Engineer: The target is an archaeal nucleotidyltransferase domain-containing protein: MDLQREVVREEMKYFQRLAEYASRIARIAERLLADPNVRVFLFGSAAEGRAIPGASDIDILVVSERAPEGARELAELRVRILSELGDLAAPFEIHIVSPDRFEWYRRRAGKMIAVR

The starting design is a 74-residue minibinder: MRRRRRREDEELLEAIRRMLFDRSQELRRTIPDPVERARRLAFFLEIVIAELGVDDPELKGRLRFHLRILLKAS

Here is the predicted structure of the unmutated complex.
Amino acid sequence: MDLQREVVREEMKYFQRLAEYASRIARIAERLLADPNVRVFLFGSAAEGRAIPGASDIDILVVSERAPEGARELAELRVRILSELGDLAAPFEIHIVSPDRFEWYRRRAGKMIAVR
Amino acid sequence: MRRRRRREDEELLEAIRRMLFDRSQELRRTIPDPVERARRLAFFLEIVIAELGVDDPELKGRLRFHLRILLKAS
């Protein structure tokens, strides 16, 4: 239980500075995808102001024509983004999708906040 | 909401948690750099999620939170 409380305490900064960290993720994603037209959104409970640190992840949608289709490439990209952010344990759920898949998210997500 | 479906989810979570623990022990024996171990363990979890078809956001979130605990413990 002490480790869980420690993780929650260390995660507070991400929830307190959502826009700052989301912007950093967006810049990393733009570079790694080599896509100057990448679109990035904050969505889910964090975007709606109801996220609970330790219980909620921070949902980030990355929309790029260069989004890889393979599971291994997506896994590598997700891990590289968090590694470059400097914390593999950061509570970001990063969804990397093509523009075609963006409509699926738009229809199902409530509030979406554009980061880029 | 059926009890059988919830029990199957908990069994899946426990199986994946065990895979993560076993993998982390293998990495401690074979990779001296702790940053590289963390990268490989994070990558391993993402591959397991994809290959087993875990699509439920709640289950994925619970697994990734467990990973974060493991990384802090190491």

Where do they meet?

Analyst: The binder's second helix lies against the target helix carrying R72, A75, E76 and R78. Its third helix reaches the target's N-terminal helix, including V7, E10 and E11, along with loop residues D57, A89 and P91 and strand residue E93. All structures and binding outcomes here are computational predictions, not measurements.

Engineer: Is the A38→L candidate expected to keep, gain or lose binding?

Analyst: It is likely to lose some. A38, in the binder's second helix, only grazes target L88. Leucine may be too bulky there, but the model cannot place this candidate reliably, so the cause is uncertain.

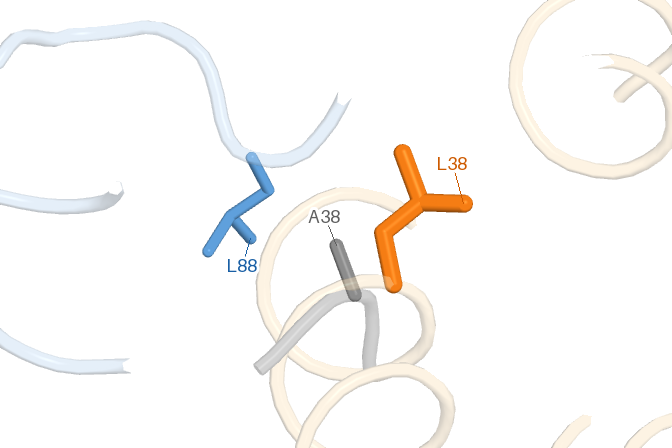
A38→L beside target L88, with the old side chain gray, the new one orange and target residues blue. Here and below, any dashes link polar atoms that lie close in one sampled model; some don't hold up in repeat predictions, and the text doesn't count them.

Engineer: Does R64→I, in the third helix, weaken the modelled interaction?

Analyst: Yes, it is predicted to. The arginine forms a salt bridge with target E93, despite lying near the positive target R78. Isoleucine cannot pair with an acid, which may explain the loss, though no dependable pose emerges.

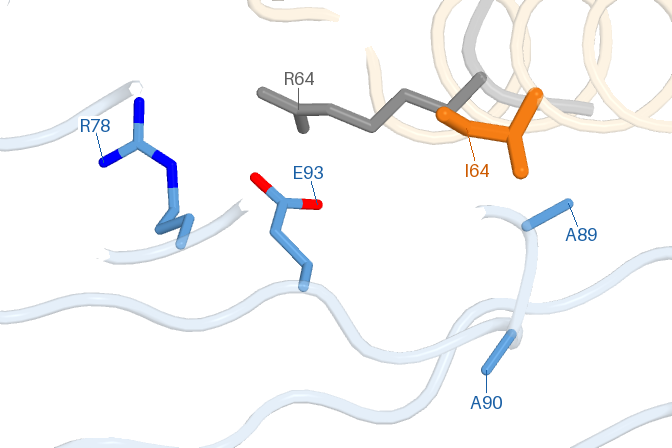
R64→I with target R78, A89, A90 and E93.

Engineer: With R68→E, would predicted binding be weaker than for the best design so far, or stronger?

Analyst: Much weaker, most likely. From the third helix, R68 bridges to target E11 and D57, hydrogen-bonds to the A89 backbone and rests against P91. The candidate's placement is uncertain, but glutamate would presumably repel both acids.

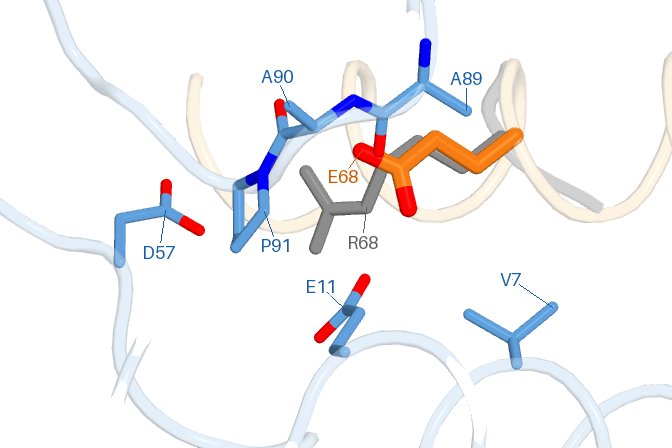
R68→E laid onto the earlier design's pose, with target V7, E11, D57, A89, A90 and P91.

Engineer: True or false: with A73→D, the binder is no longer expected to bind as well.

Analyst: False; predicted binding is about the same. Near the binder's C-terminus, alanine brushes target L3 and aspartate sits more firmly against it. A charged group probably gains little from touching leucine. The starting design stays.

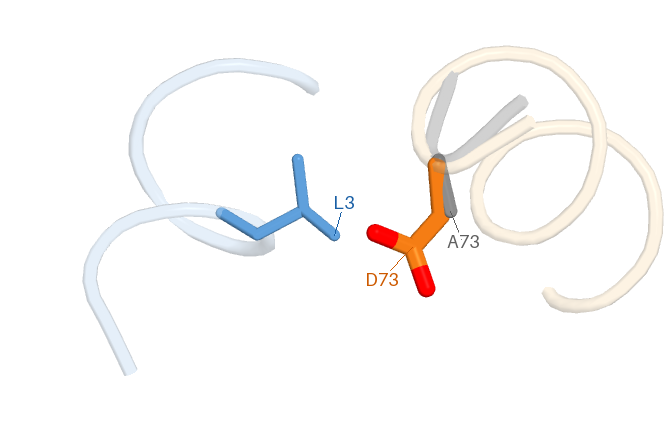
A73→D beside target L3.

Engineer: Is V35→E likely to strengthen binding?

Analyst: Yes, it is predicted to. Neither residue at this second-helix position keeps in contact with the target. Elsewhere, binder K72 gains contact with target V7, while binder R39 loses its hydrogen bond to S83 and binder I69 leaves Q4. These shifts do not explain the gain, but the candidate becomes the best design so far.

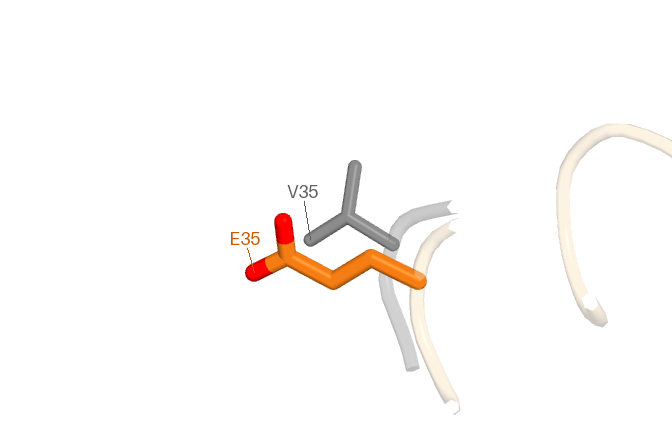
V35→E, with no target residue close enough to draw.

Engineer: Would E51→Q make this binder worse or better?

Analyst: Neither, by prediction. In the second helix, E51 forms a salt bridge with target R72, while neutral glutamine makes no lasting contact. That bridge seems to contribute little, and the mutation is not kept.

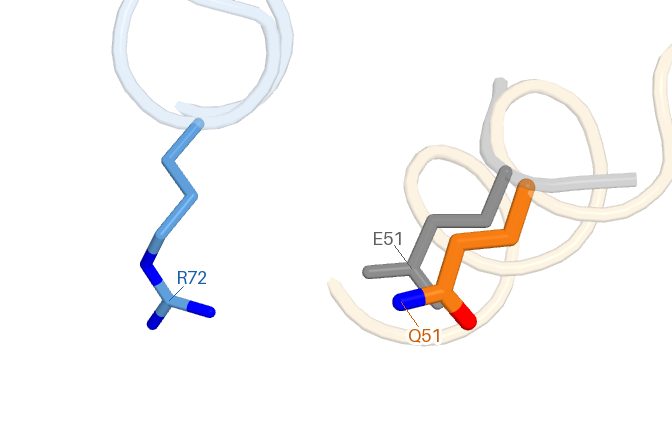
E51→Q near target R72.

Engineer: Is F43→T predicted to keep, gain or lose binding?

Analyst: It is expected to lose binding. The phenylalanine, in the second helix, lies against target A75 and E76. Threonine only skims those residues and V79, and binder I47 also loses contact with A75. The small polar side chain probably leaves this helical surface poorly covered.

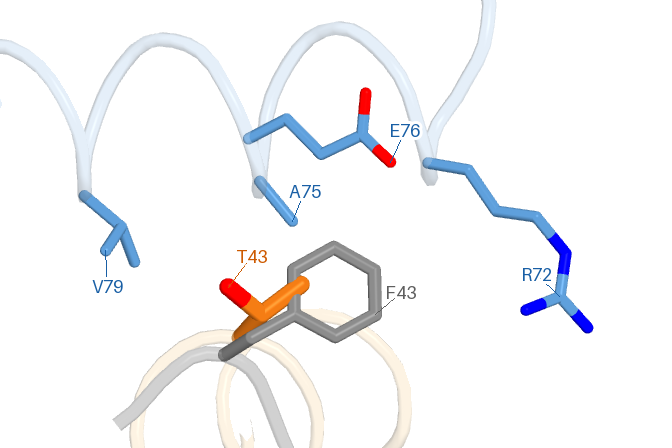
F43→T with target R72, A75, E76 and V79.

Engineer: Does L71→R weaken the computed interaction?

Analyst: Yes, severely in the prediction. L71, in the third helix, lightly touches target L88 and A89. Arginine may put charge in a nonpolar spot or disturb the binder's own packing; without a trustworthy pose, neither explanation is settled.

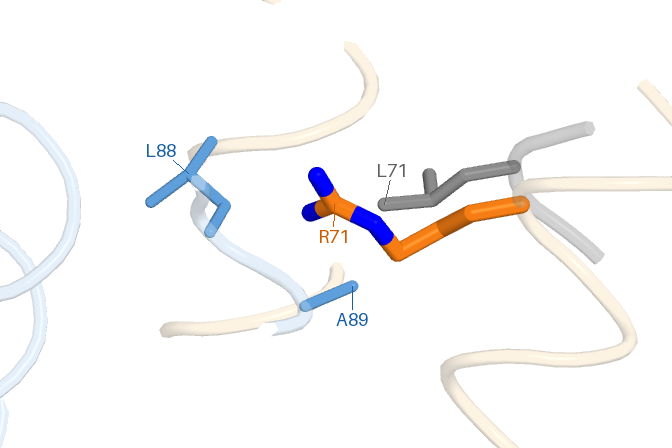
L71→R beside target L88 and A89.

Engineer: Is the R64→G candidate predicted to bind more weakly than the best design so far, or more strongly?

Analyst: Far more weakly, most likely. In this design, R64 bridges to target D57 and E93. Glycine loses both and just brushes A89. It may also loosen the helix, but the earlier loss with isoleucine suggests that the arginine itself matters.

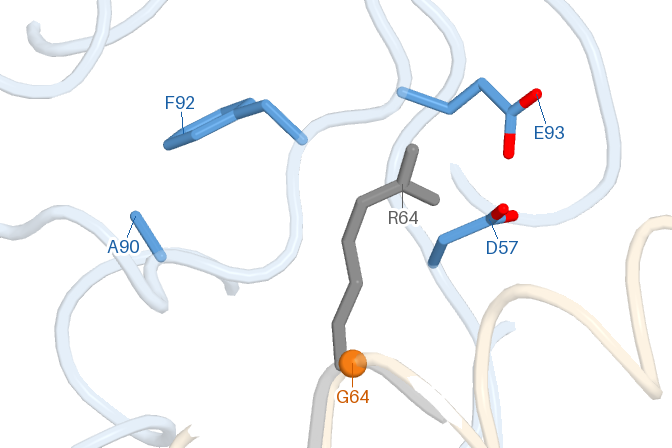
R64→G with target D57, A90, F92 and E93.

Engineer: True or false: E58→D lowers predicted binding.

Analyst: False; it is expected to bind about as well. Both acids, early in the third helix, make only glancing contact with target A55, so the shorter side chain changes little. E58 stays.

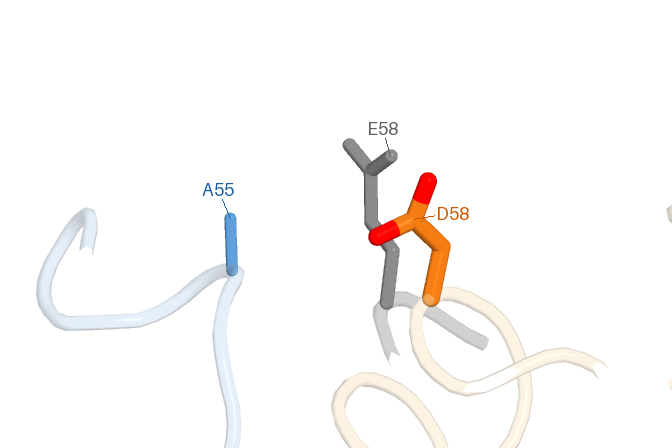
E58→D beside target A55.

Engineer: Is R68→K likely to strengthen binding?

Analyst: No, it is predicted to weaken it. Lysine retains the packing against target V7, E11 and A89, the E11 salt bridge and the backbone hydrogen bond. However, it loses the bridge that arginine makes to target D87 in this design. Arginine's broad guanidinium group seems better at engaging several partners, so positive charge alone appears insufficient.

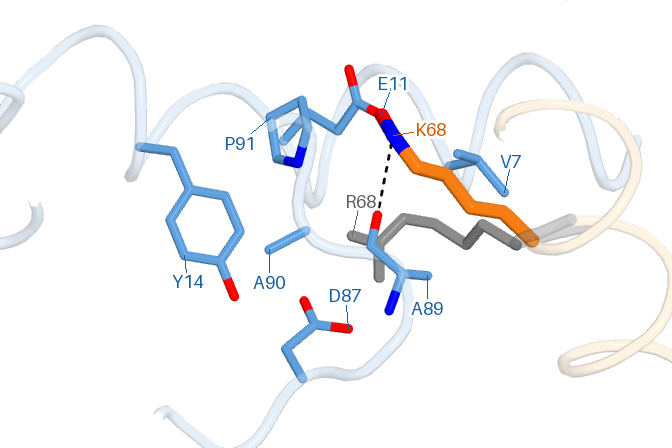
R68→K with target V7, E11, Y14, D87, A89, A90 and P91.

Engineer: Would E46→Y make the binder worse or better?

Analyst: Much better, the model predicts. In the best design so far, this second-helix glutamate rests only on target A75. Tyrosine extends across A75, R78 and V79, plausibly because its ring suits both nonpolar side chains and arginine's long stem.

Other contacts shift too. Binder R39 reaches target V79, and binder R64 trades its bridge to target E93 for one to E11 and a hydrogen bond to the A89 backbone. Binder F65 loses target V8 and G54. This candidate, carrying V35→E and E46→Y, is now the best design so far.

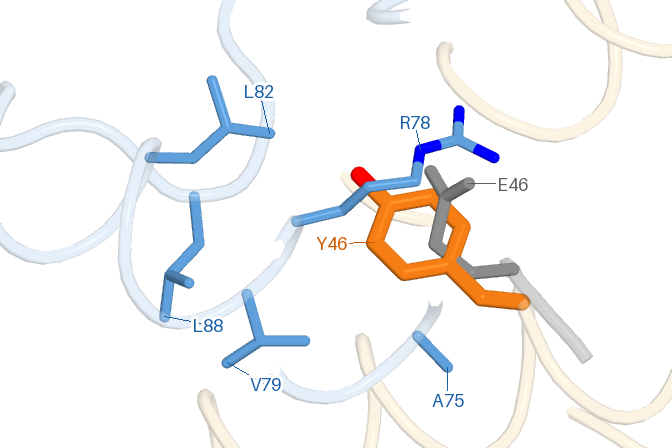
E46→Y with target A75, R78, V79, L82 and L88.

Engineer: Is R39→D expected to keep, gain or lose binding?

Analyst: It is likely to lose binding. From the second helix, R39 lies against target V79 and L88, whereas aspartate reaches only V79. Binder A42 picks up L88, but binder K60 and R64 lose packing against target E93 and D57, respectively. Arginine's length may matter here, since it has no salt bridge to lose.

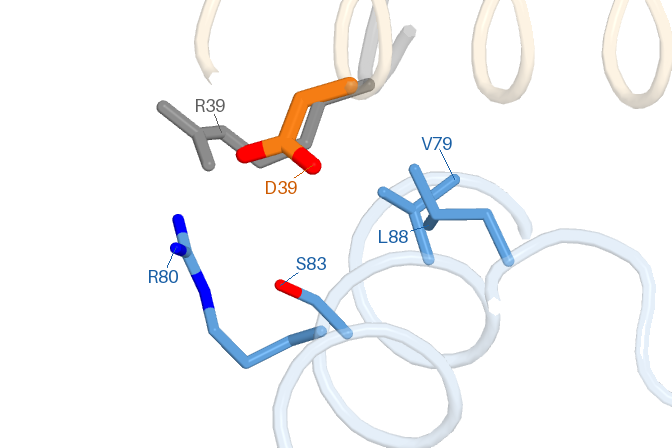
R39→D with target V79, R80, S83 and L88.

Engineer: Does L67→F weaken the predicted interaction?

Analyst: No, the modelled interaction is essentially unaffected. In the third helix, phenylalanine turns leucine's light touch on target L88 and A89 into real packing. Binder R64 loses packing against A89 and binder K72 against L3, perhaps cancelling the benefit. L67 stays.

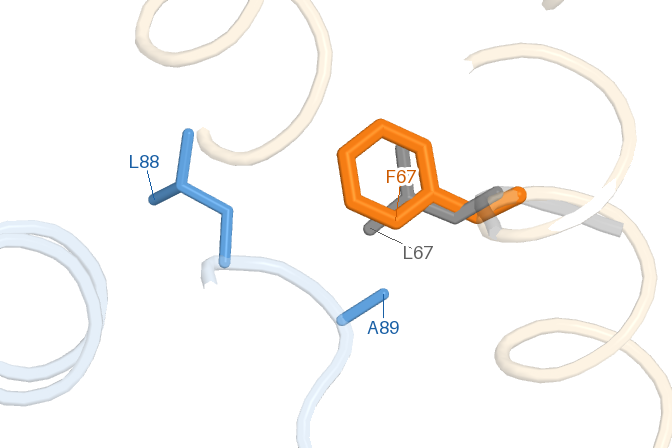
L67→F beside target L88 and A89.

Engineer: With K72→E, would predicted binding be weaker than for the best design so far, or stronger?

Analyst: Probably neither; they are roughly equal. Near the end of the third helix, K72 touches target L3 and bridges to E6 and E10, while glutamate holds no stable contact. The contacts do not clearly explain this tolerance, though exposed salt bridges often contribute little. The mutation is not carried forward.

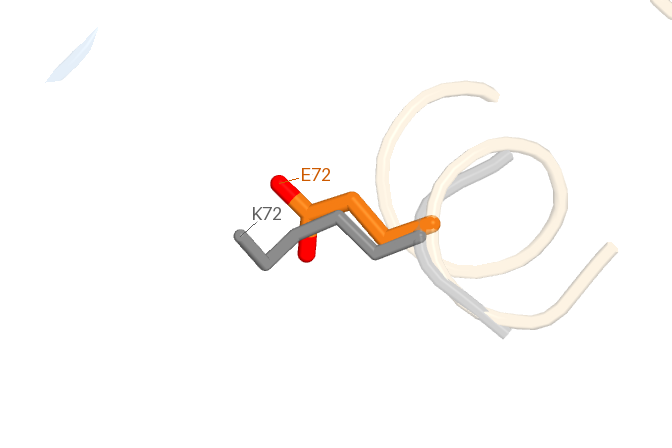
K72→E with the old binder laid onto the new pose and no target residue close enough to draw.

Engineer: True or false: with R64→G, now alongside Y46, the binder is no longer expected to bind as well.

Analyst: True, it is predicted to bind less well. Here R64 bridges to target E11 and D57, lies along A89, A90 and P91, and hydrogen-bonds to the A89 backbone. Glycine retains only a faint touch on D57. Binder R68 switches its bridge from target D87 to D57, apparently without making up the loss.

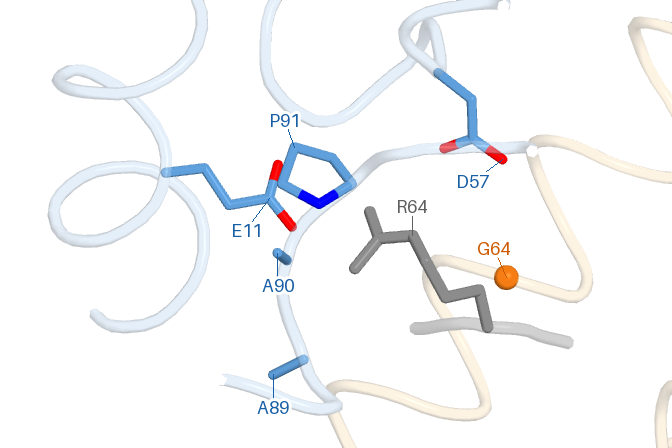
R64→G with target E11, D57, A89, A90 and P91.

Engineer: Is F43→W likely to strengthen binding?

Analyst: No, it is expected to weaken it. Tryptophan keeps phenylalanine's contacts with target R72, A75 and E76 and adds V79, while binder K72 loses target L3. The contacts do not account well for the decline. Since threonine also fares worse, phenylalanine may simply be the better size.

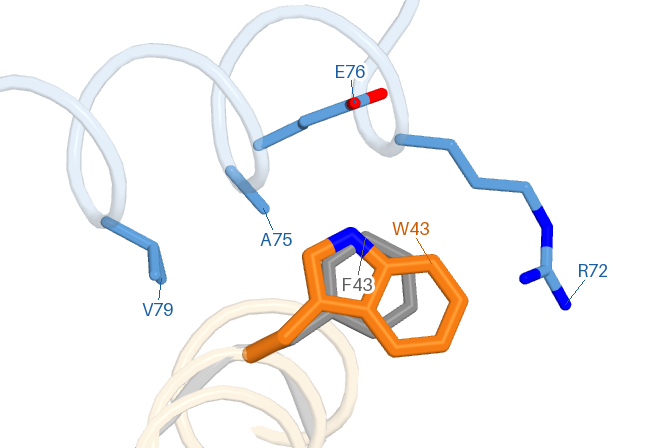
F43→W with target R72, A75, E76 and V79.

Engineer: Which design comes out best overall?

Analyst: The one with V35→E and E46→Y, which has a confidently modelled interface and is predicted to bind far better than the start: MRRRRRREDEELLEAIRRMLFDRSQELRRTIPDPEERARRLAFFLYIVIAELGVDDPELKGRLRFHLRILLKAS

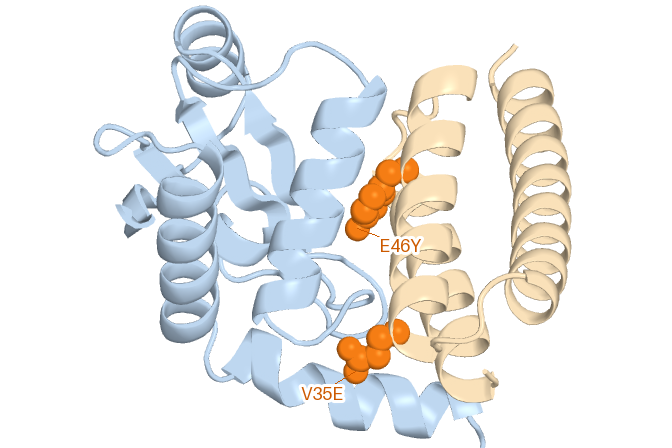
The final complex, with the target pale blue, the binder pale orange and the side chains that differ from the start as orange spheres.

Engineer: What does this target want from a binder?

Analyst: The predictions favor aromatic packing on the target helix around A75 and V79, supplied by binder F43 and Y46 and flanked by I47 and the long R39. They also favor arginines at binder positions 64 and 68, which between them engage target E11, D57, D87 and the A89 backbone. Binder F65 and I69 cover the target's N-terminal helix, though neither is varied here. Glutamate at binder position 35 helps for reasons that remain unclear.

The predictions argue against replacing either central arginine, even with lysine at 68, and against threonine or tryptophan at 43, aspartate at 39, leucine at 38 and arginine at 71. The salt bridges from binder positions 51 and 72 appear dispensable, and extra contact at 67 or 73 brings no predicted gain.